User: The target is a DUF4131 domain-containing protein from Thermodesulfobacteriales, possibly just one domain of it.

Target sequence: MKKLSLSILFLVLAAGAFWYMKHHGHKAYTVEEVLSQASALNGQRVCVRGTVRKPFSALVAGYFRLEGASGTSLHVITNGAVPQPETKTTVCGTFREAYRLGALSLPVIIVP

Starting minibinder: DLPELLERAAEVPDDEIEEYTIKIYVLQDAIRKVARSDDGESDEERRRILARFQREFDKLVDALERLIREREAERSS

The two are predicted to dock like this:
Amino acid sequence: MKKLSLSILFLVLAAGAFWYMKHHGHKAYTVEEVLSQASALNGQRVCVRGTVRKPFSALVAGYFRLEGASGTSLHVITNGAVPQPETKTTVCGTFREAYRLGALSLPVIIVP
Amino acid sequence: DLPELLERAAEVPDDEIEEYTIKIYVLQDAIRKVARSDDGESDEERRRILARFQREFDKLVDALERLIREREAERSS
Repeated sequence: MKKLSLSILFLVLAAGAFWYMKHHGHKAYTVEEVLSQASALNGQRVCVRGTVRKPFSALVAGYFRLEGASGTSLHVITNGAVPQPETKTTVCGTFREAYRLGALSLPVIIVP
Repeated sequence: DLPELLERAAEVPDDEIEEYTIKIYVLQDAIRKVARSDDGESDEERRRILARFQREFDKLVDALERLIREREAERSS
């Protein structure tokens, strides 16, 4: 009886699990770690964990602060979706050390 | 004048002023996106959304101006 071979299925699942672990094994930074390495992380996709503060959403654009354990915050700009306030979350997006908003230049995570 | 206000806000090192400034830019971007949108909404619905956003925008600008004046008064006294 020839089904989809168990060896092939195992290899597909193992490859998928390996790929998932490789990508998921990428360290989520704290807010403080991102800011301490800001120049090295500039322009790179990062995942950062923290507490959501004062989310603001306007349908197609959103904003919140991501606060670290020390009380230091990182600004997050989104395409509209924002997490619930006062929850711990991990946010992934492009980090910009000196993102320009008019006359402001500040560190921000941009979530597509 | 909004551009002048935003320049003044950028020169004041205050977390709350910075937060309001970012929200103003975020809302401005949302207004532009809705104004350009053709995603099946009626013209009437789009106009209602833009009117609401404009009112929230005006509130944020007023709040930012008051906050800057408060911080300036604190430094003077």

How does the binder sit?

Expert: Its second helix lies across the target's strands, with binder Ile22 and Val26 on a largely hydrophobic surface that includes target Phe56, Tyr63 and Leu101. The first helix reaches the loop at target Ala103, and the third meets target Phe56, Ala58 and Leu59. All structures and binding outcomes here are computed, not measured.

User: The first round mutates the binder with T21V. Thr21 rests against target Leu104. What happens?

Expert: The modelled interaction gets stronger, so the mutation is kept. Val21 touches target Leu101 as well as Leu104. Replacing a hydroxyl with a methyl probably suits these greasy neighbours.

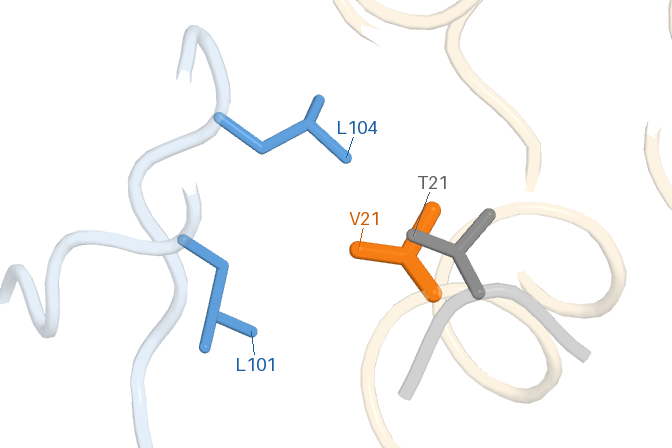
T21V beside target Leu101 and Leu104, with the old side chain gray, the new one orange and target residues blue. Each close-up shows one of several predicted models, with close polar atoms joined by dashes; the text goes by what most predictions agree on, which may be fewer bonds.

User: Next is I22F/K23M/E56R. Ile22 contacts target Tyr63, His75, Ile77, Leu101 and Leu106. Lys23 lies on target Phe56 and Tyr63, and Glu56 grazes that Phe56.

Expert: Predicted binding improves greatly, and all three carry forward. Phe22 additionally reaches target Val108, Met23 stays on target Phe56, and Arg56 meets that ring and hydrogen-bonds to the target's Ser57 backbone. Better hydrophobic coverage may help, but this round cannot apportion credit.

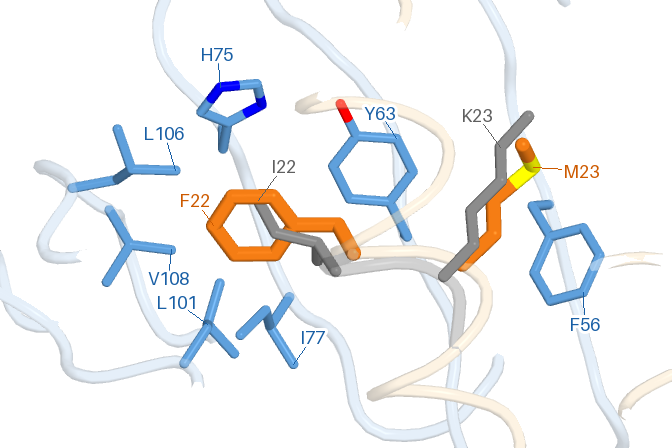
I22F and K23M among target Phe56, Tyr63, His75, Ile77, Leu101, Leu106 and Val108.

User: What about E7N? Glu7 now touches target Ala103.

Expert: Predicted binding is essentially unchanged, so Glu7 stays. Asn7 hardly reaches the alanine, suggesting that this contact matters little.

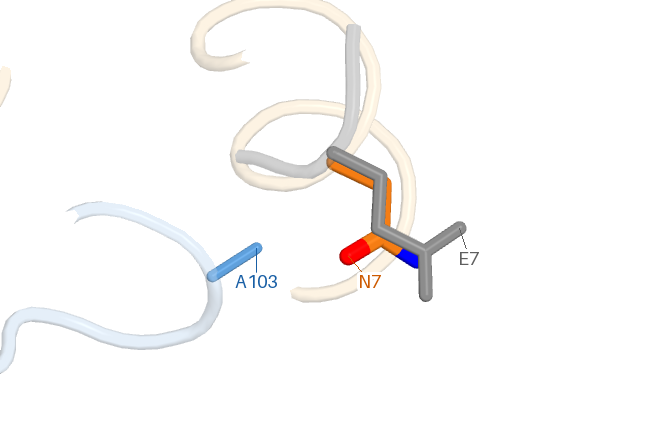
E7N near target Ala103.

User: And F53Q, where Phe53 covers target Ala58 and Leu59?

Expert: It scores level with the best design so far and is not kept. Gln53 retains only the leucine contact, so the aromatic ring seems dispensable here.

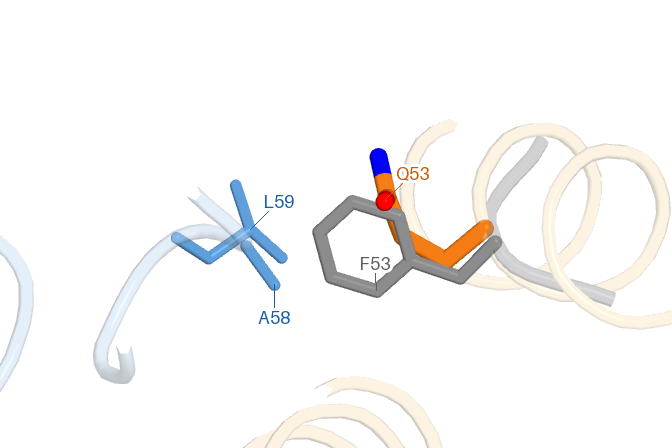
F53Q beside target Ala58 and Leu59.

User: Then E7I/E19P/L27F. Glu7 meets target Ala103, Glu19 touches target Lys54 and salt-bridges to target Arg65, and Leu27 skims target Phe56 and Ala58.

Expert: This is expected to reduce affinity sharply and is dropped. No reliable bound arrangement emerges. Proline removes the charge and could distort the second helix, though the other mutations may contribute.

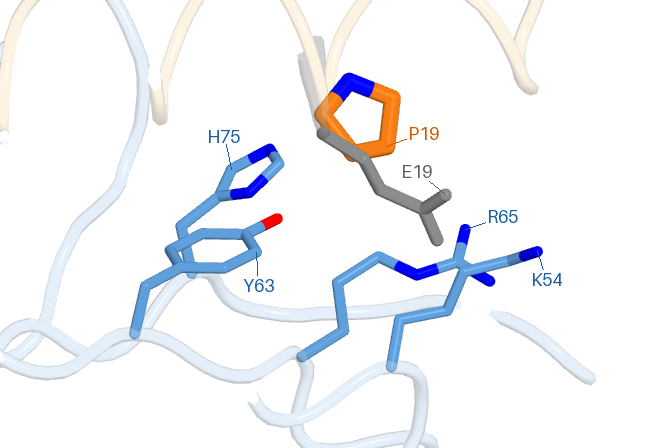
E19P with target Lys54, Tyr63, Arg65 and His75.

User: How does E19D/D29S fare? Glu19 has that salt bridge, while Asp29 brushes target Ala61.

Expert: The modelled interaction holds steady, and neither is adopted. Asp19 still pairs with target Arg65 and hydrogen-bonds to target Tyr63, while Ser29 remains marginal. A shorter acid apparently serves as well.

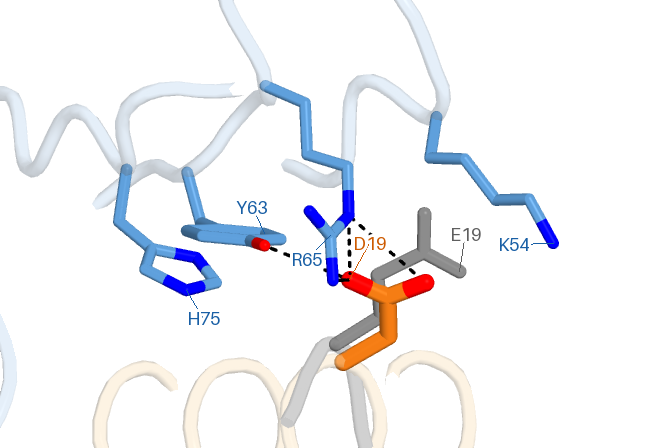
E19D with target Lys54, Tyr63, Arg65 and His75.

User: What does F22L do? Phe22 sits among target Tyr63, His75, Ile77, Leu101, Leu106 and Val108.

Expert: Predicted binding barely moves, and Phe22 remains. Leu22 loses target Leu106 and Val108 but keeps the rest. The ring alone is therefore unlikely to explain the second round's gain.

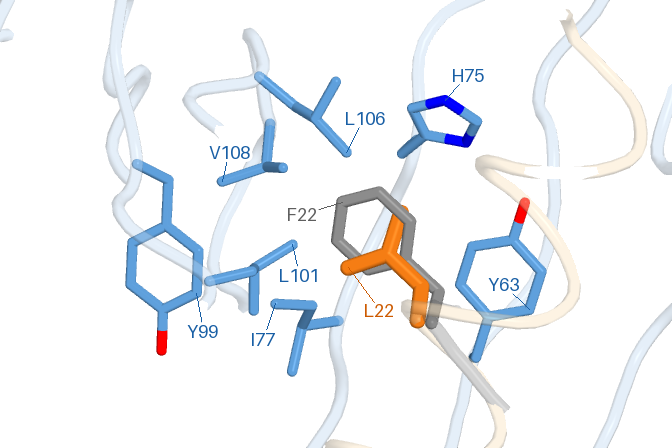
F22L amid target Tyr63, His75, Ile77, Leu101, Leu106 and Val108.

User: Now E7M/K33Y/R56W. Glu7 touches target Ala103. Lys33 and Arg56 contact target Val60 and Phe56 respectively, and hydrogen-bond to the target backbone at Val60 and Ser57.

Expert: The variant scores far below the best design so far and is discarded. The new side chains touch target Ala103, Val60 and Phe56, but both hydrogen bonds vanish. Each bond also disappeared harmlessly in an earlier round, so their joint loss or the added bulk may be responsible.

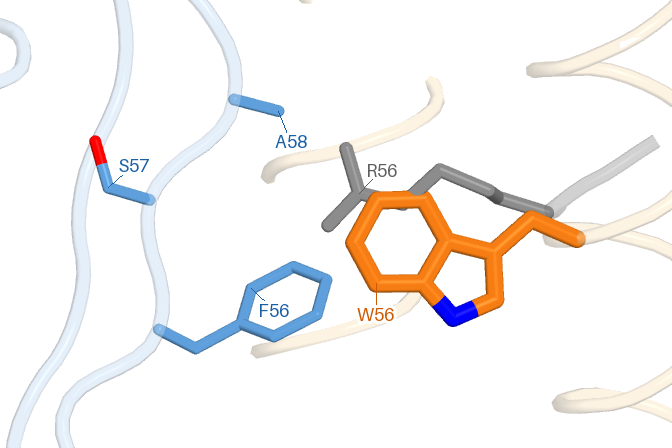
R56W beside target Phe56, Ser57 and Ala58.

User: And V26A/A30V? Val26 nestles against target Phe56, Ala61, Gly62 and Tyr63, and Ala30 against target Ala58.

Expert: The pair is predicted to destabilize the complex severely and is rejected. The binder's placement becomes uncertain. Ala26 might leave a cavity and Val30 might crowd a close approach, but their effects cannot be separated.

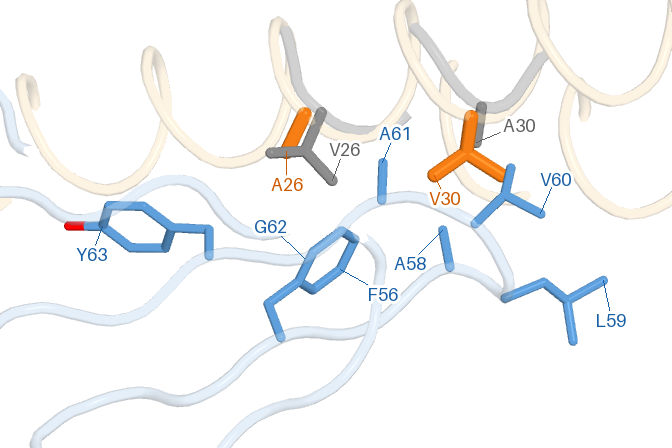
V26A/A30V laid onto the earlier design's pose, near target Phe56, Ala58, Ala61, Gly62 and Tyr63.

User: Next comes D15T/R36A. Neither Asp15 nor Arg36 has a consistent target contact.

Expert: These are expected to enhance affinity, and both are kept. Thr15 settles against target Arg65 and binder Glu19 regains target Tyr63, while Ala36 has no stable partner. The added contacts might help, though neither mutation is tested alone.

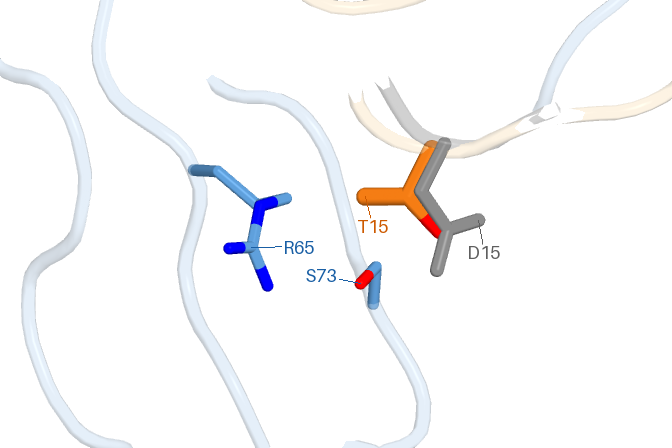
D15T near target Arg65 and Ser73.

User: What of M23F/V26P/L27M? Met23 lies on target Phe56 and Tyr63, Val26 on those and target Ala61 and Gly62, and Leu27 grazes target Phe56 and Ala58.

Expert: Predicted binding falls steeply, so they are set aside. The model cannot place the binder confidently. Losing valine's fit and putting proline mid-helix are plausible causes, though the other mutations cloud this.

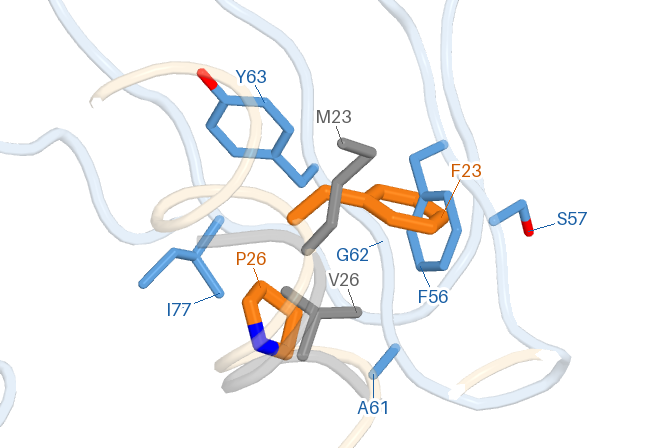
V26P and M23F laid onto the earlier design's pose, near target Phe56, Ala61, Gly62 and Tyr63.

User: Then L6Y/Y25E/F53L. Leu6 skims the target from Leu101 to Leu104, Tyr25 rests on that Leu101, and Phe53 on target Ala58 and Leu59.

Expert: The modelled interaction is about as strong as before, and none is retained. Tyr6 and Glu25 both touch target Leu101, and Leu53 keeps target Leu59. These positions look tolerant, unless gains and losses cancel.

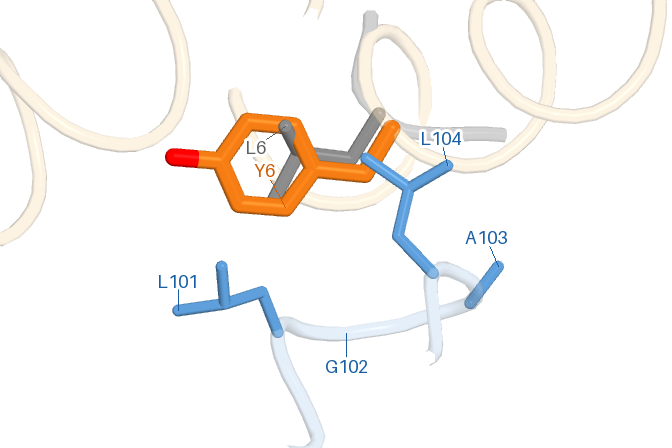
L6Y beside target Leu101, Gly102, Ala103 and Leu104.

User: How about A9K/V21T? Ala9 barely reaches target Leu104, while Val21 contacts it and target Leu101.

Expert: The modelled interaction gets weaker, so both are dropped. Lys9 meets target Leu104, but Thr21 loses it. This fits the first round's preference for valine, although lysine may share the blame.

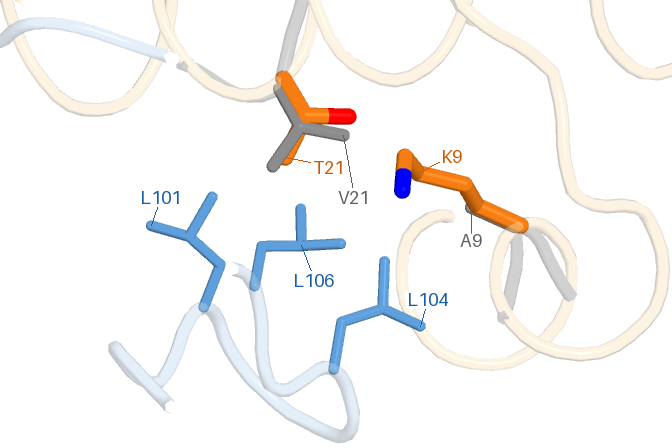
V21T and A9K near target Leu101, Leu104 and Leu106.

User: And A10P/Y25W? Ala10 sits against target Ala103 and Leu104, and Tyr25 against target Leu101.

Expert: Predicted binding is reduced, and the pair is not kept. Trp25 holds its leucine contact, but Pro10 has no lasting hold on the target. Proline may disturb the first helix, though tryptophan's bulk could also matter.

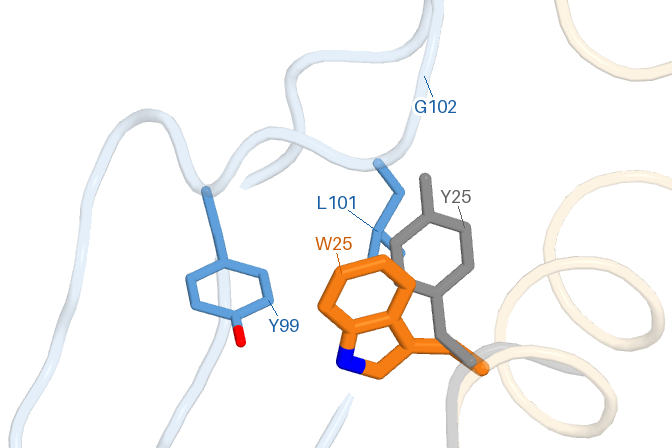
Y25W near target Tyr99, Leu101 and Gly102.

User: What about L6N? Leu6 only brushes the target from Leu101 to Leu104.

Expert: It scores about the same, so Leu6 stays. Asn6 touches target Gly102 and hydrogen-bonds to the target backbone at Leu101 and Ala103. Those bonds may merely replace ones with water.

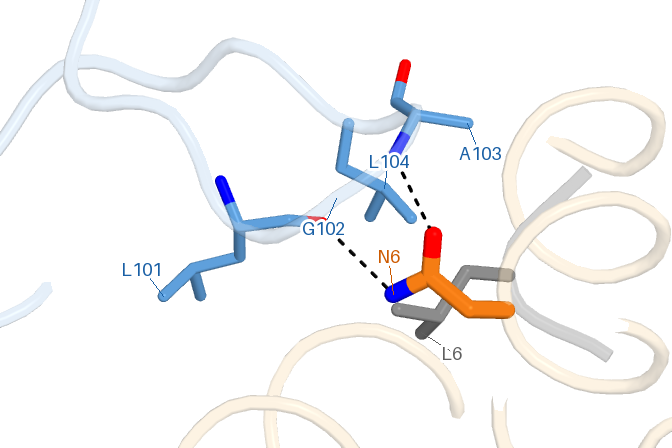
L6N beside target Leu101, Gly102, Ala103 and Leu104.

User: And R56E? Binder Arg56 lies on target Phe56 and bonds to the target's Ser57 backbone.

Expert: Predicted binding is effectively unchanged, and Arg56 stays. Glu56 makes no persistent contact, so arginine's interactions seem optional. That hints at K23M, or the combination, behind the second round's gain, but K23M is never isolated.

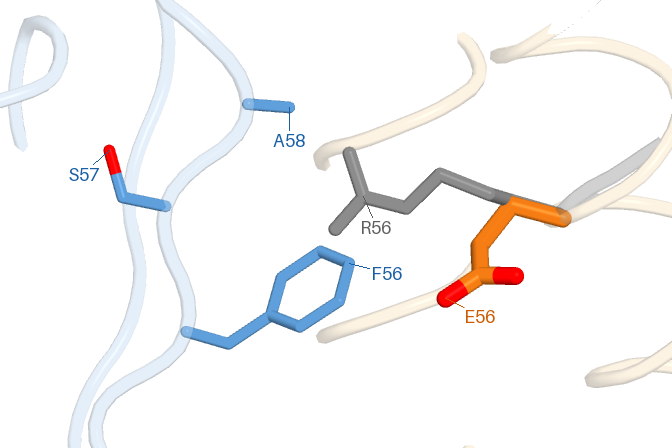
R56E near target Phe56, Ser57 and Ala58.

User: Which design comes out best?

Expert: The one carrying D15T/T21V/I22F/K23M/R36A/E56R. It scores far above the start, with a confidently predicted interface.

Final sequence: DLPELLERAAEVPDTEIEEYVFMIYVLQDAIRKVAASDDGESDEERRRILARFQRRFDKLVDALERLIREREAERSS

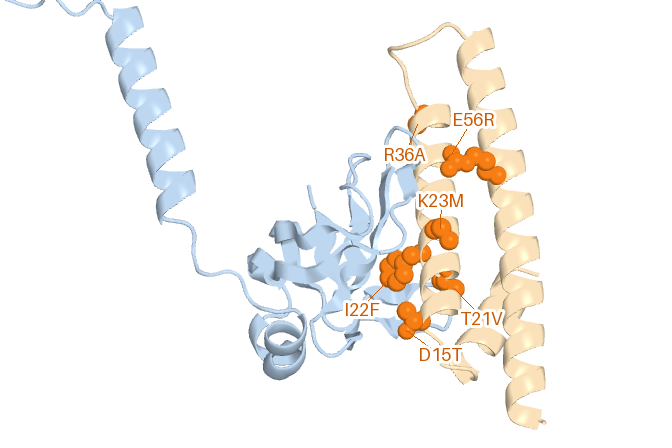
The whole final complex, target pale blue and binder pale orange, with side chains that differ from the start as orange spheres.

User: So what does this target want from a binder?

Expert: The predictions favor an intact second helix with a hydrophobic face. That means valine at binder position 21 against target Leu101 and Leu104, phenylalanine or leucine at 22 by target Tyr63 and Ile77, and probably methionine at 23 on target Phe56. Val26 and a small Ala30 look worth preserving, though they were only changed alongside other residues.

Around that core, the predictions accept either acid at binder position 19 facing target Arg65, and favor Thr15 and Ala36 together. Binder positions 6, 7, 53 and 56 tolerate some substitutions, and extra hydrogen bonds need not help. Judging from combined mutations, avoid proline in the contacting helices and bulky aromatics at both 33 and 56.